Engineer: The target is an Acb2/Tad1 hairpin domain-containing protein from Alphaproteobacteria, possibly a single domain of it: MAEFNSTDDKRAENSGARSKYRELTQHEKDLIDAVKKSGDCFIGEMRELIMEKSQASREFSLAITHMEDAVMRAVRGITQ

The starting binder is an antibody Fv: VH: QVQLQESGPGLVKPSQTLSLTCSFSGFSLNANFIRVGWIRQPSGKGLEWLAHINYEGNTFYNPSLKSRLTISKDTSKNQVSLKITSVTAADTAVYFCARSQHGIYDYWGQGTLVTVSS VL: DIQMTQSTSSLSASVGDRVTITCRASQRIGNYLAWYQQKPGKAVKLLIYYADSLQSGVPSRFSGSGSGTDYTLTISSLQQEDFATYFCQQSKYLPRTFGQGTKLEIK

Co-folded model of the target and the binder:
């Protein structure tokens, strides 16, 4: 569903006048994968509910959008 | 331990109604957004999804079978049943029941062979 | 309906080989793709869900990849118990649809 950037992401570290790149630790990669899996499961169930209870599809679609935002923020937090 | 087991008649004559029962244990159909469905496989061929029933008792069918299908549940017996009316030789297959969450079938029965023959 | 195509119907390999099985969807299905293992007389077993997530209890030699329309199942070092038929399934749309299967045989 939502395509998030891979765990190969490199980041510029801003320390004063220079930026540095750092690689994600294995622990950070594992946390990101766990967060993305949790989001995928929630979004997957909302999509099932859209197919099965179409009169409420707007609410389930909004739930999907909010979960995508939540996953994005969680990933940002893990990688700081 | 989640387990599912199919039972069926083995042999059915053309034009009759095929009835199948899925008996399961280790979960309740009314909990955790669970669905139970039926998938069949003709000999040497691919898998065809037939129907599922959800935790609220709502039913969903493969449109290609033209409403010949009826899926139902008996929650107190942990059973889900499938009926297929007006069977032909094309309905000869191994029939599986399987549990799903999020559209993913995480537990399947061993399958039961049904042959439609005069 | 979404057609799922496994272009190889059978594949021969030896124990220890790295094996790759492919699956293509007729439309974009994102990560809503699962892989299953089927052996005669046994219950079908879920291996991979959401394209690349390993089901609990499945050995780590199994992995999945792909997105959009093209997906692969990889067995990094084939074991005797891995000779079976493998099929993919899309879970984005109803009706659920499956690939025709790839039978993995002893060379």
């Amino acid at each position: 569903m939502a395509e998030f950037n891979s765990t190969d992401d490199k980041r510029a570290e801003n320390s004063g006048a220079r930026s540095k790149y750092r690689e994600l630790t294995q622990h950070e990669k594992d946390l990101i994968d766990a967060v993305k899996k949790s989001g995928d499961c929630f979004i997957g169930e909302m999509r099932e509910l859209i197919m099965e209870k179409s009169q409420a599809s707007r609410e389930f679609s909004l739930a999907i959008t909010h979960m995508e935002d939540a996953v994005m923020r969680a990933v940002r937090g893990i990688t700081q | 331990q989640v387990q599912l087991q199919e039972s069926g008649p083995g042999l059915v004559k053309p034009s009759q109604t095929l009835s199948l029962t899925c008996s399961f244990s280790g979960f309740s159909l009314n909990a955790n957004f669970i669905r139970v469905g039926w998938i069949r496989q003709p000999s040497g061929k691919g898998l065809e999804w037939l129907a599922h029933i959800n935790y609220e008792g709502n039913t969903f069918y493969n449109p290609s079978l033209k409403s010949r299908l009826t899926i139902s549940k008996d929650t107190s017996k942990n059973q889900v049943s499938l009926k297929i009316t007006s069977v032909t030789a094309a309905d000869t297959a191994v029939y599986f029941c399987a549990r799903s969450q999020h559209g993913i079938y995480d537990y399947w029965g061993q399958g039961t062979l049904v042959t439609v023959s005069s | 309906d979404i057609q799922m195509t496994q272009s190889t119907s059978s594949l021969s390999a030896s124990v220890g080989d790295r094996v790759t099985i492919t699956c293509r969807a007729s439309q974009r299905i994102g990560n809503y793709l699962a892989w299953y293992q089927q052996k005669p007389g046994k219950a079908v077993k879920l291996l991979i869900y959401y394209a690349d997530s390993l089901q609990s209890g499945v050995p780590s030699r199994f992995s999945g990849s792909g997105s959009g329309t093209d997906y692969t199942l990889t067995i990094s070092s084939l074991q005797q118990e891995d000779f079976a038929t493998y099929f993919c399934q899309q879970s984005k749309y109803l009706p659920r649809t499956f690939g025709q299967g790839t039978k993995l045989e002893i060379k």

Where do they meet?

Analyst: On a helical target surface, where acidic D40, E45, E48 and E52 lie alongside C41, R47 and M51. Binder residues take H: or L: for the heavy or light chain, numbered sequentially along each, and target residues have no prefix. All structures and binding effects here are computed, and none is measured.

Heavy-chain H:R35, H:H52, H:N54 and H:F60 surround E52, while H:F33, H:R35 and H:H102 meet E45. The light chain reaches D40, C41, R47, E48 and M51.

Engineer: What does L:R96->K do in CDR-L3?

Analyst: Predicted affinity rises, and this candidate becomes the working design. Lysine keeps arginine's salt bridge to E48 and also lies against M51, so its slimmer tip may fit better. Elsewhere, H:R35 gains packing with E52, while L:Y50 trades its C41 contact for a hydrogen bond to the D40 backbone. L:N31 loses its bond to D40.

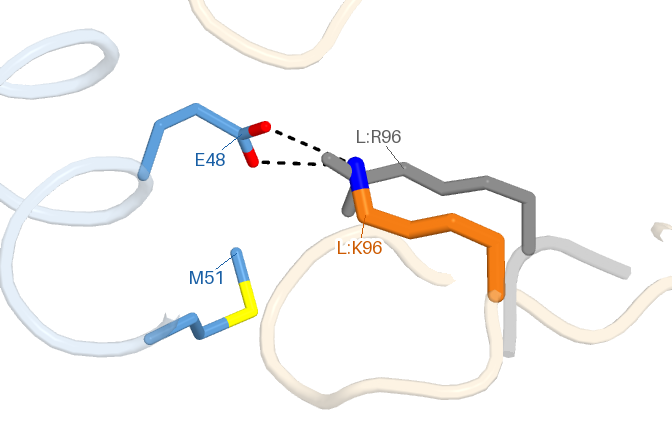
L:R96->K, with the old side chain in gray, the new one in orange and target E48 and M51 in blue. Dashes in these pictures mark polar contacts in a single prediction; only those that persist from model to model count as bonds in the text.

Engineer: And H:N54->D, in CDR-H2?

Analyst: It is a far poorer predicted binder. Asparagine rests against E52 and hydrogen-bonds to it, whereas aspartate yields no reliable binding arrangement. Replacing a hydrogen-bond donor with a negative charge probably repels the glutamate.

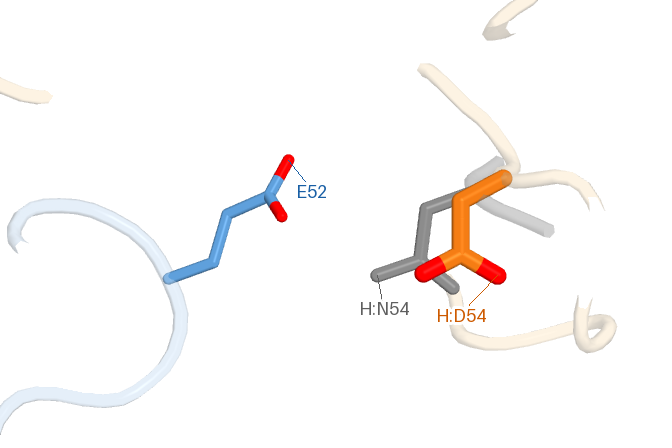
H:N54->D beside target E52.

Engineer: How does H:R35->G in CDR-H1 fare?

Analyst: Predicted affinity falls sharply. In the working design, this arginine forms salt bridges with E45, E48 and E52. With glycine, the antibody cannot be placed with confidence, presumably because that acidic cluster loses a shared countercharge.

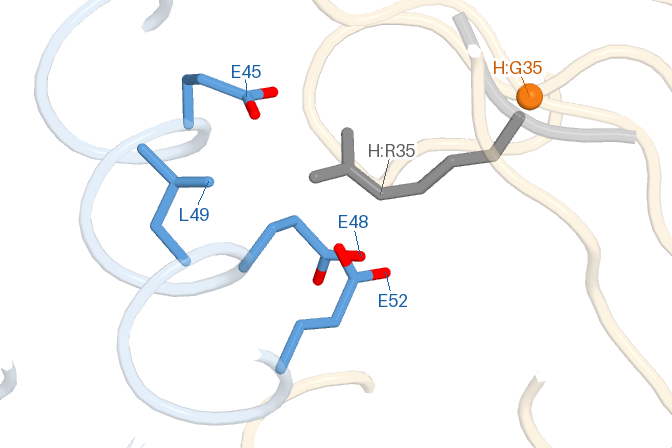
H:R35->G laid onto the earlier pose, with target E45, E48, L49 and E52.

Engineer: What about H:H102->F in CDR-H3?

Analyst: Predicted affinity is about level, so histidine stays. Histidine hydrogen-bonds to the C41 backbone and touches C41, G44 and E45. Phenylalanine keeps only the packing with C41 and E45, though a new bond from H:Y55 to E45 may compensate.

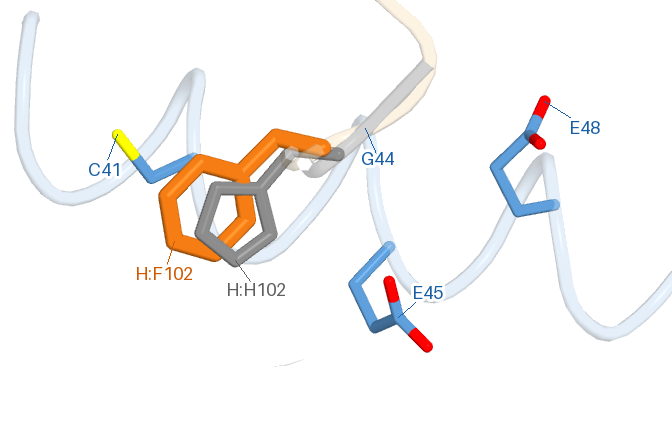
H:H102->F with target C41, G44, E45 and E48.

Engineer: And H:H102->P?

Analyst: This candidate is predicted to bind far more weakly. Histidine's contacts give way to an uncertain complex. Proline lacks the flat ring and restricts the backbone, which may distort the loop.

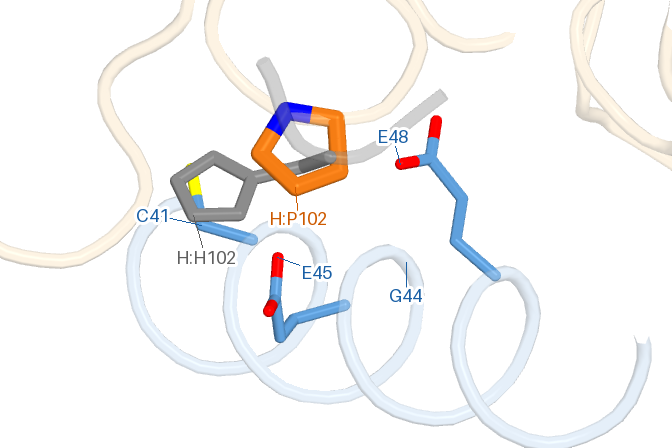
H:H102->P near target C41, G44, E45 and E48.

Engineer: What about H:H102->L?

Analyst: It is inferior by the score. Of histidine's partners, leucine retains only G44. New hydrogen bonds reach E45 and E48 from other residues, but H:R35 and H:N54 stop packing against E52. Taken together, these substitutions suggest that the position prefers an aromatic ring.

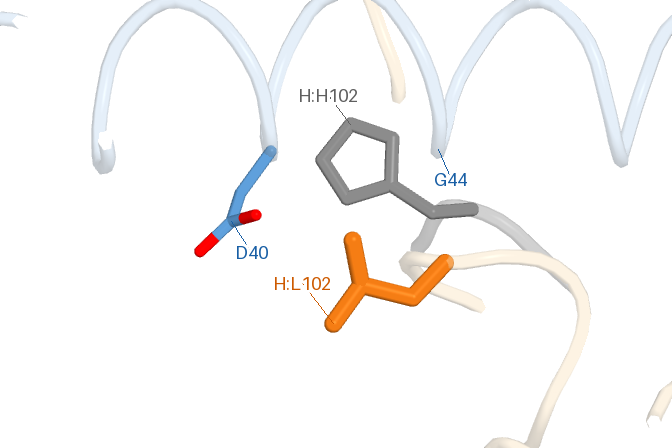
H:H102->L with target D40 and G44, the old binder laid onto the new pose.

Engineer: Next door, what does H:G103->H do?

Analyst: Predicted affinity drops steeply. Glycine only grazes E48, while histidine contacts G44 and bonds to E48 through its backbone. Those additions do not explain the loss, though the loop may need glycine's small size or flexibility.

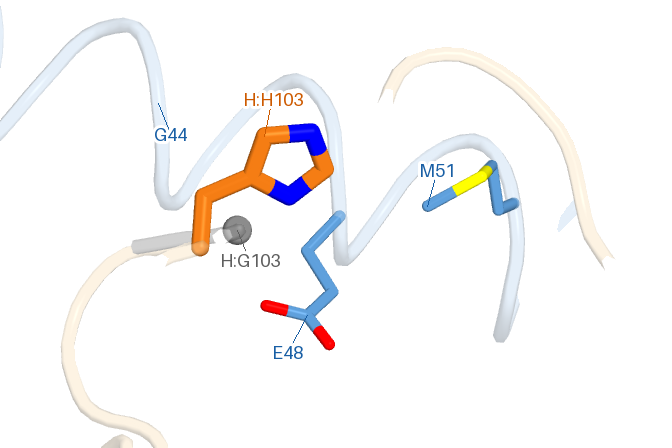
H:G103->H with target G44, E48 and M51.

Engineer: How about L:S53->R in CDR-L2?

Analyst: It is roughly equal by the score and is not kept. Serine hardly reaches D40, and arginine forms a salt bridge with it. The cost of ordering and desolvating a long side chain may cancel that attraction.

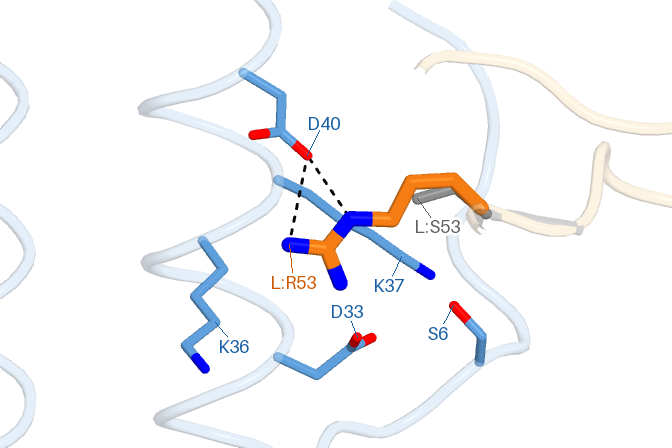
L:S53->R with target S6, D33, K36, K37 and D40, the old binder laid onto the new pose.

Engineer: Back in CDR-L3, what does L:K96->L do?

Analyst: It makes a poorer predicted binder. Leucine preserves the M51 contact but loses the E48 salt bridge, and the antibody sits differently. Since arginine and lysine both make that bridge, positive charge probably helps orient the binder.

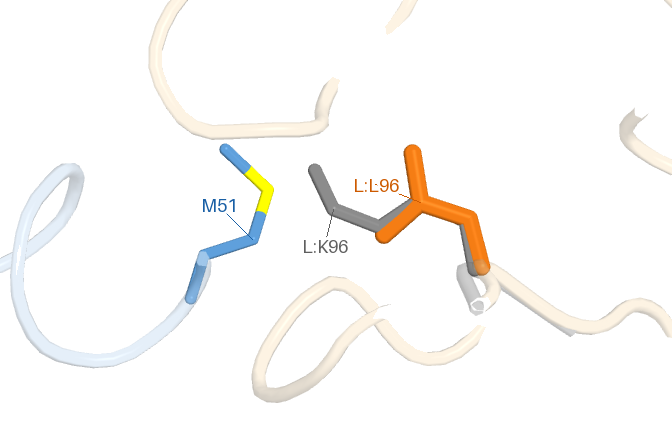
L:K96->L beside target M51, the old binder superimposed on the new pose.

Engineer: And H:G103->E in CDR-H3?

Analyst: It is predicted to bind much more weakly. Glycine's faint touch on E48 is replaced by packing against G44 and R47 in an altered pose. Nearby target acids may repel glutamate, but histidine also fares badly, suggesting a problem of space or loop shape.

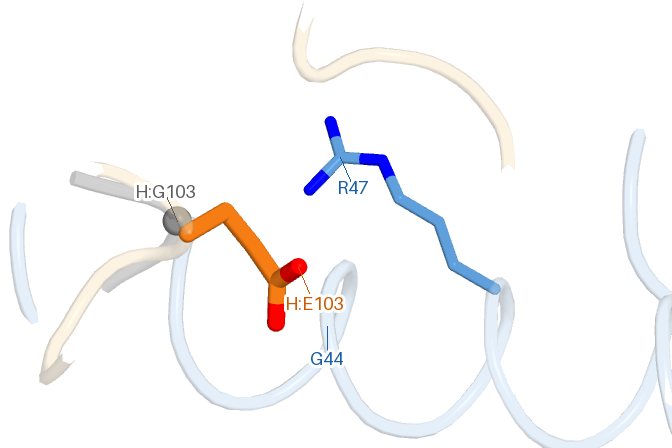
H:G103->E with target G44 and R47, the old binder laid onto the new pose.

Engineer: What happens with L:Y32->F in CDR-L1?

Analyst: This candidate is predicted to bind more tightly and becomes the working design. Without its hydroxyl, the ring keeps R47 and also reaches I43, a nonpolar neighbor that plausibly suits phenylalanine. L:Y50 gains contact with C41 and G44, and L:N31 regains its D40 bond, although H:H102 loses its C41 bond and G44 contact.

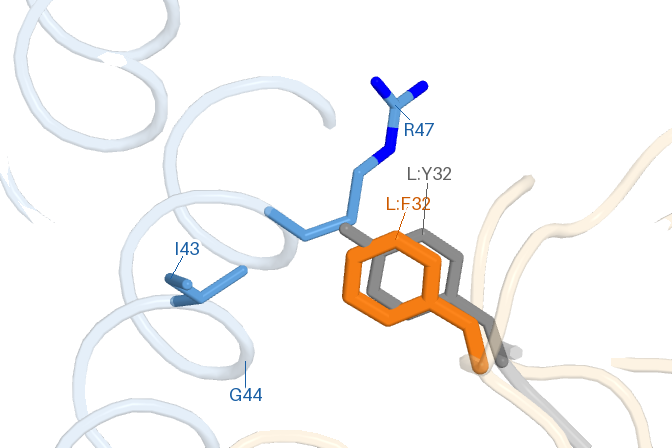
L:Y32->F with target I43, G44 and R47.

Engineer: And L:Y50->N in CDR-L2?

Analyst: It is far inferior by the score. Tyrosine covers D40, C41 and G44 and hydrogen-bonds to the D40 backbone, while asparagine merely touches D40. L:K96 also loses M51, and L:K92 comes near the similarly charged R47. The broad ring seems to help seat the light chain.

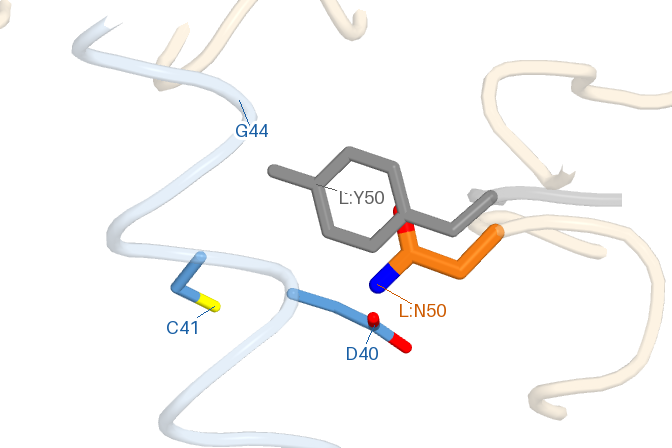
L:Y50->N facing target D40, C41 and G44.

Engineer: In the same loop, what about L:D52->S?

Analyst: Predicted affinity is essentially unchanged, and aspartate stays. Neither residue contacts the target consistently here. L:S53 takes over from L:N31 in bonding to D40, perhaps an even exchange.

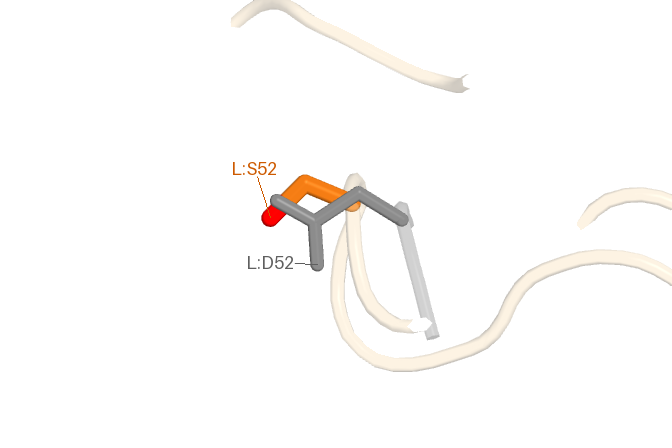
L:D52->S, with no target residue close enough to draw.

Engineer: How does L:S91->M in CDR-L3 fare?

Analyst: It is a much poorer predicted binder. Serine skims R47, E48 and M51, and methionine skims only R47 and M51. Meanwhile L:Y50 loses G44 and L:K96 loses M51, so the extra bulk may displace neighboring side chains.

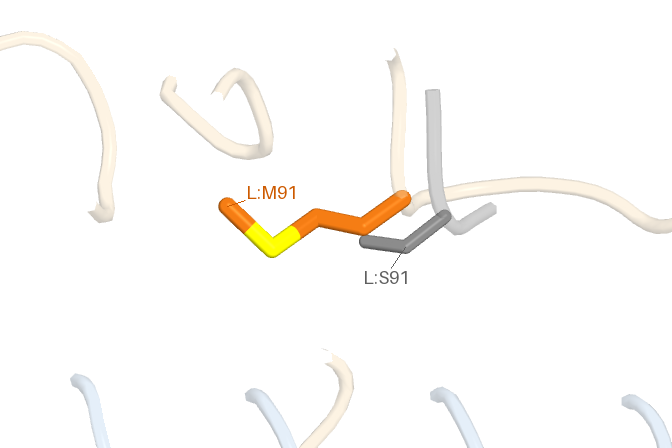
L:S91->M, with no target residue within drawing range.

Engineer: And its neighbor, L:K92->D?

Analyst: Predicted affinity falls. Lysine lies against R47 and bonds to it through the backbone, and aspartate replaces both interactions with a salt bridge. L:F32 and L:Y49 gain contacts, but L:N31 loses D40, L:Y50 loses G44 and L:K96 loses M51. These losses apparently outweigh the charge pairing.

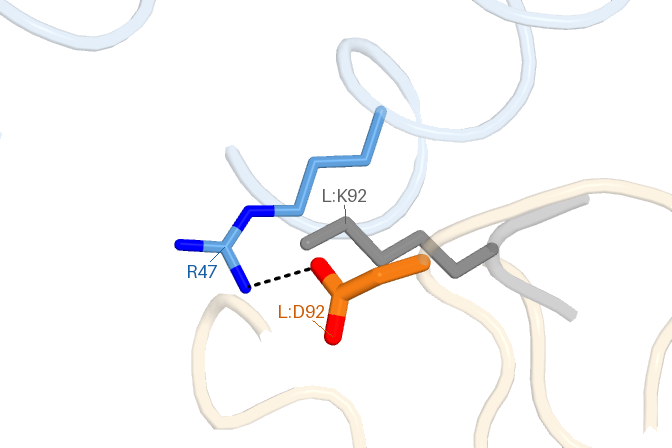
L:K92->D beside target R47.

Engineer: What does L:S53->D do in CDR-L2?

Analyst: It gives a better predicted binder and is carried forward. Serine only brushes K37 and D40, whereas aspartate forms a salt bridge with K36 and rests against K37. H:H102 also recovers its C41 bond and G44 contact, while L:N31 loses its D40 bond.

The new acid sits near D33 and D40, and L:D52 also approaches D40. Engaging the lysines may outweigh that repulsion, and it is a pairing arginine cannot offer.

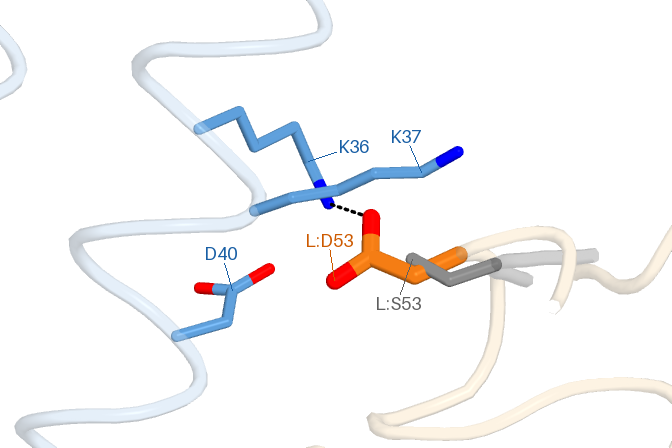
L:S53->D with target K36, K37 and D40.

Engineer: What about H:F60->D in CDR-H2?

Analyst: Predicted affinity falls a long way. Phenylalanine lies against E52, and with aspartate no dependable pose emerges. Lost packing and repulsion from E52 are both plausible causes.

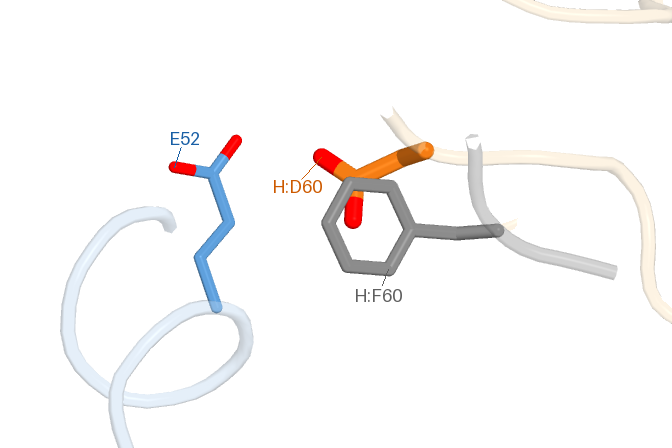
H:F60->D near target E52.

Engineer: And H:H102->F in CDR-H3, on this working design?

Analyst: It again roughly ties by the score, so histidine remains. Phenylalanine still touches C41 but gives up G44 and the bond to the C41 backbone. That hydrogen bond appears dispensable when an aromatic ring is present.

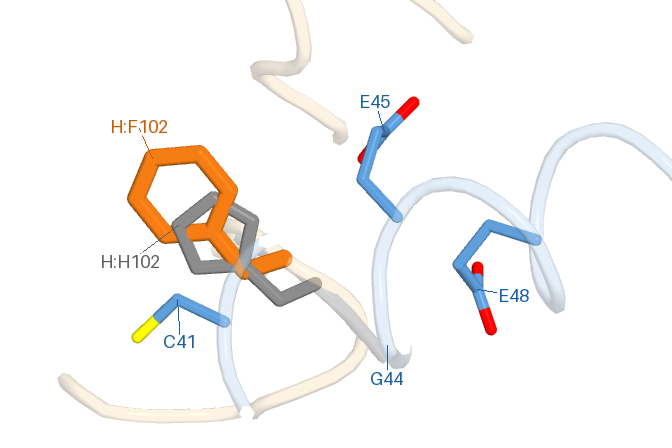
H:H102->F alongside target C41, G44, E45 and E48.

Engineer: Which candidate is best overall?

Analyst: The one combining L:R96->K, L:Y32->F and L:S53->D. It is a far better predicted binder than the start, with a confidently modelled interface.

Its sequence is: VH: QVQLQESGPGLVKPSQTLSLTCSFSGFSLNANFIRVGWIRQPSGKGLEWLAHINYEGNTFYNPSLKSRLTISKDTSKNQVSLKITSVTAADTAVYFCARSQHGIYDYWGQGTLVTVSS VL: DIQMTQSTSSLSASVGDRVTITCRASQRIGNFLAWYQQKPGKAVKLLIYYADDLQSGVPSRFSGSGSGTDYTLTISSLQQEDFATYFCQQSKYLPKTFGQGTKLEIK

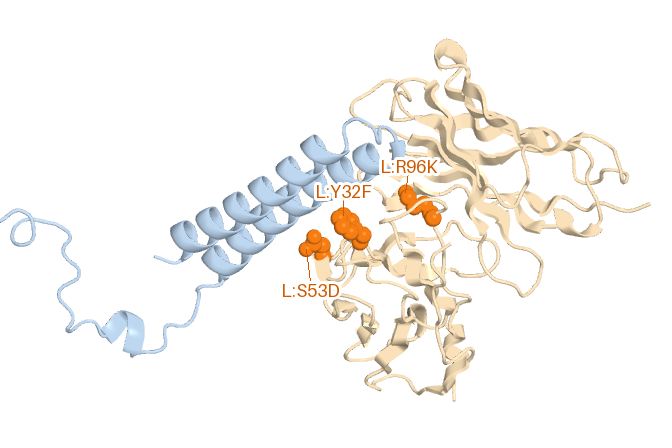
The whole final complex, with the target pale blue, the binder pale orange and side chains that differ from the start as orange spheres.

Engineer: So what does this target want from a binder?

Analyst: The predictions favor positive charges and hydrogen-bond donors facing its glutamates: H:R35 across E45, E48 and E52, H:N54 at E48's helical neighbor E52, and L:K96 between E48 and M51. They favor aromatic rings along the helix, with L:F32 at I43 and R47, L:Y50 at D40 and I43, H:F60 at E52, and histidine or phenylalanine at H:102 against C41. An acid suits L:53, near K36 and K37.

They disfavor acids beside E52, proline or leucine at H:102, and added bulk at H:G103 or L:S91. A new salt bridge alone does not ensure higher predicted affinity, as L:S53->R and L:K92->D show, so each must be weighed against the contacts it displaces.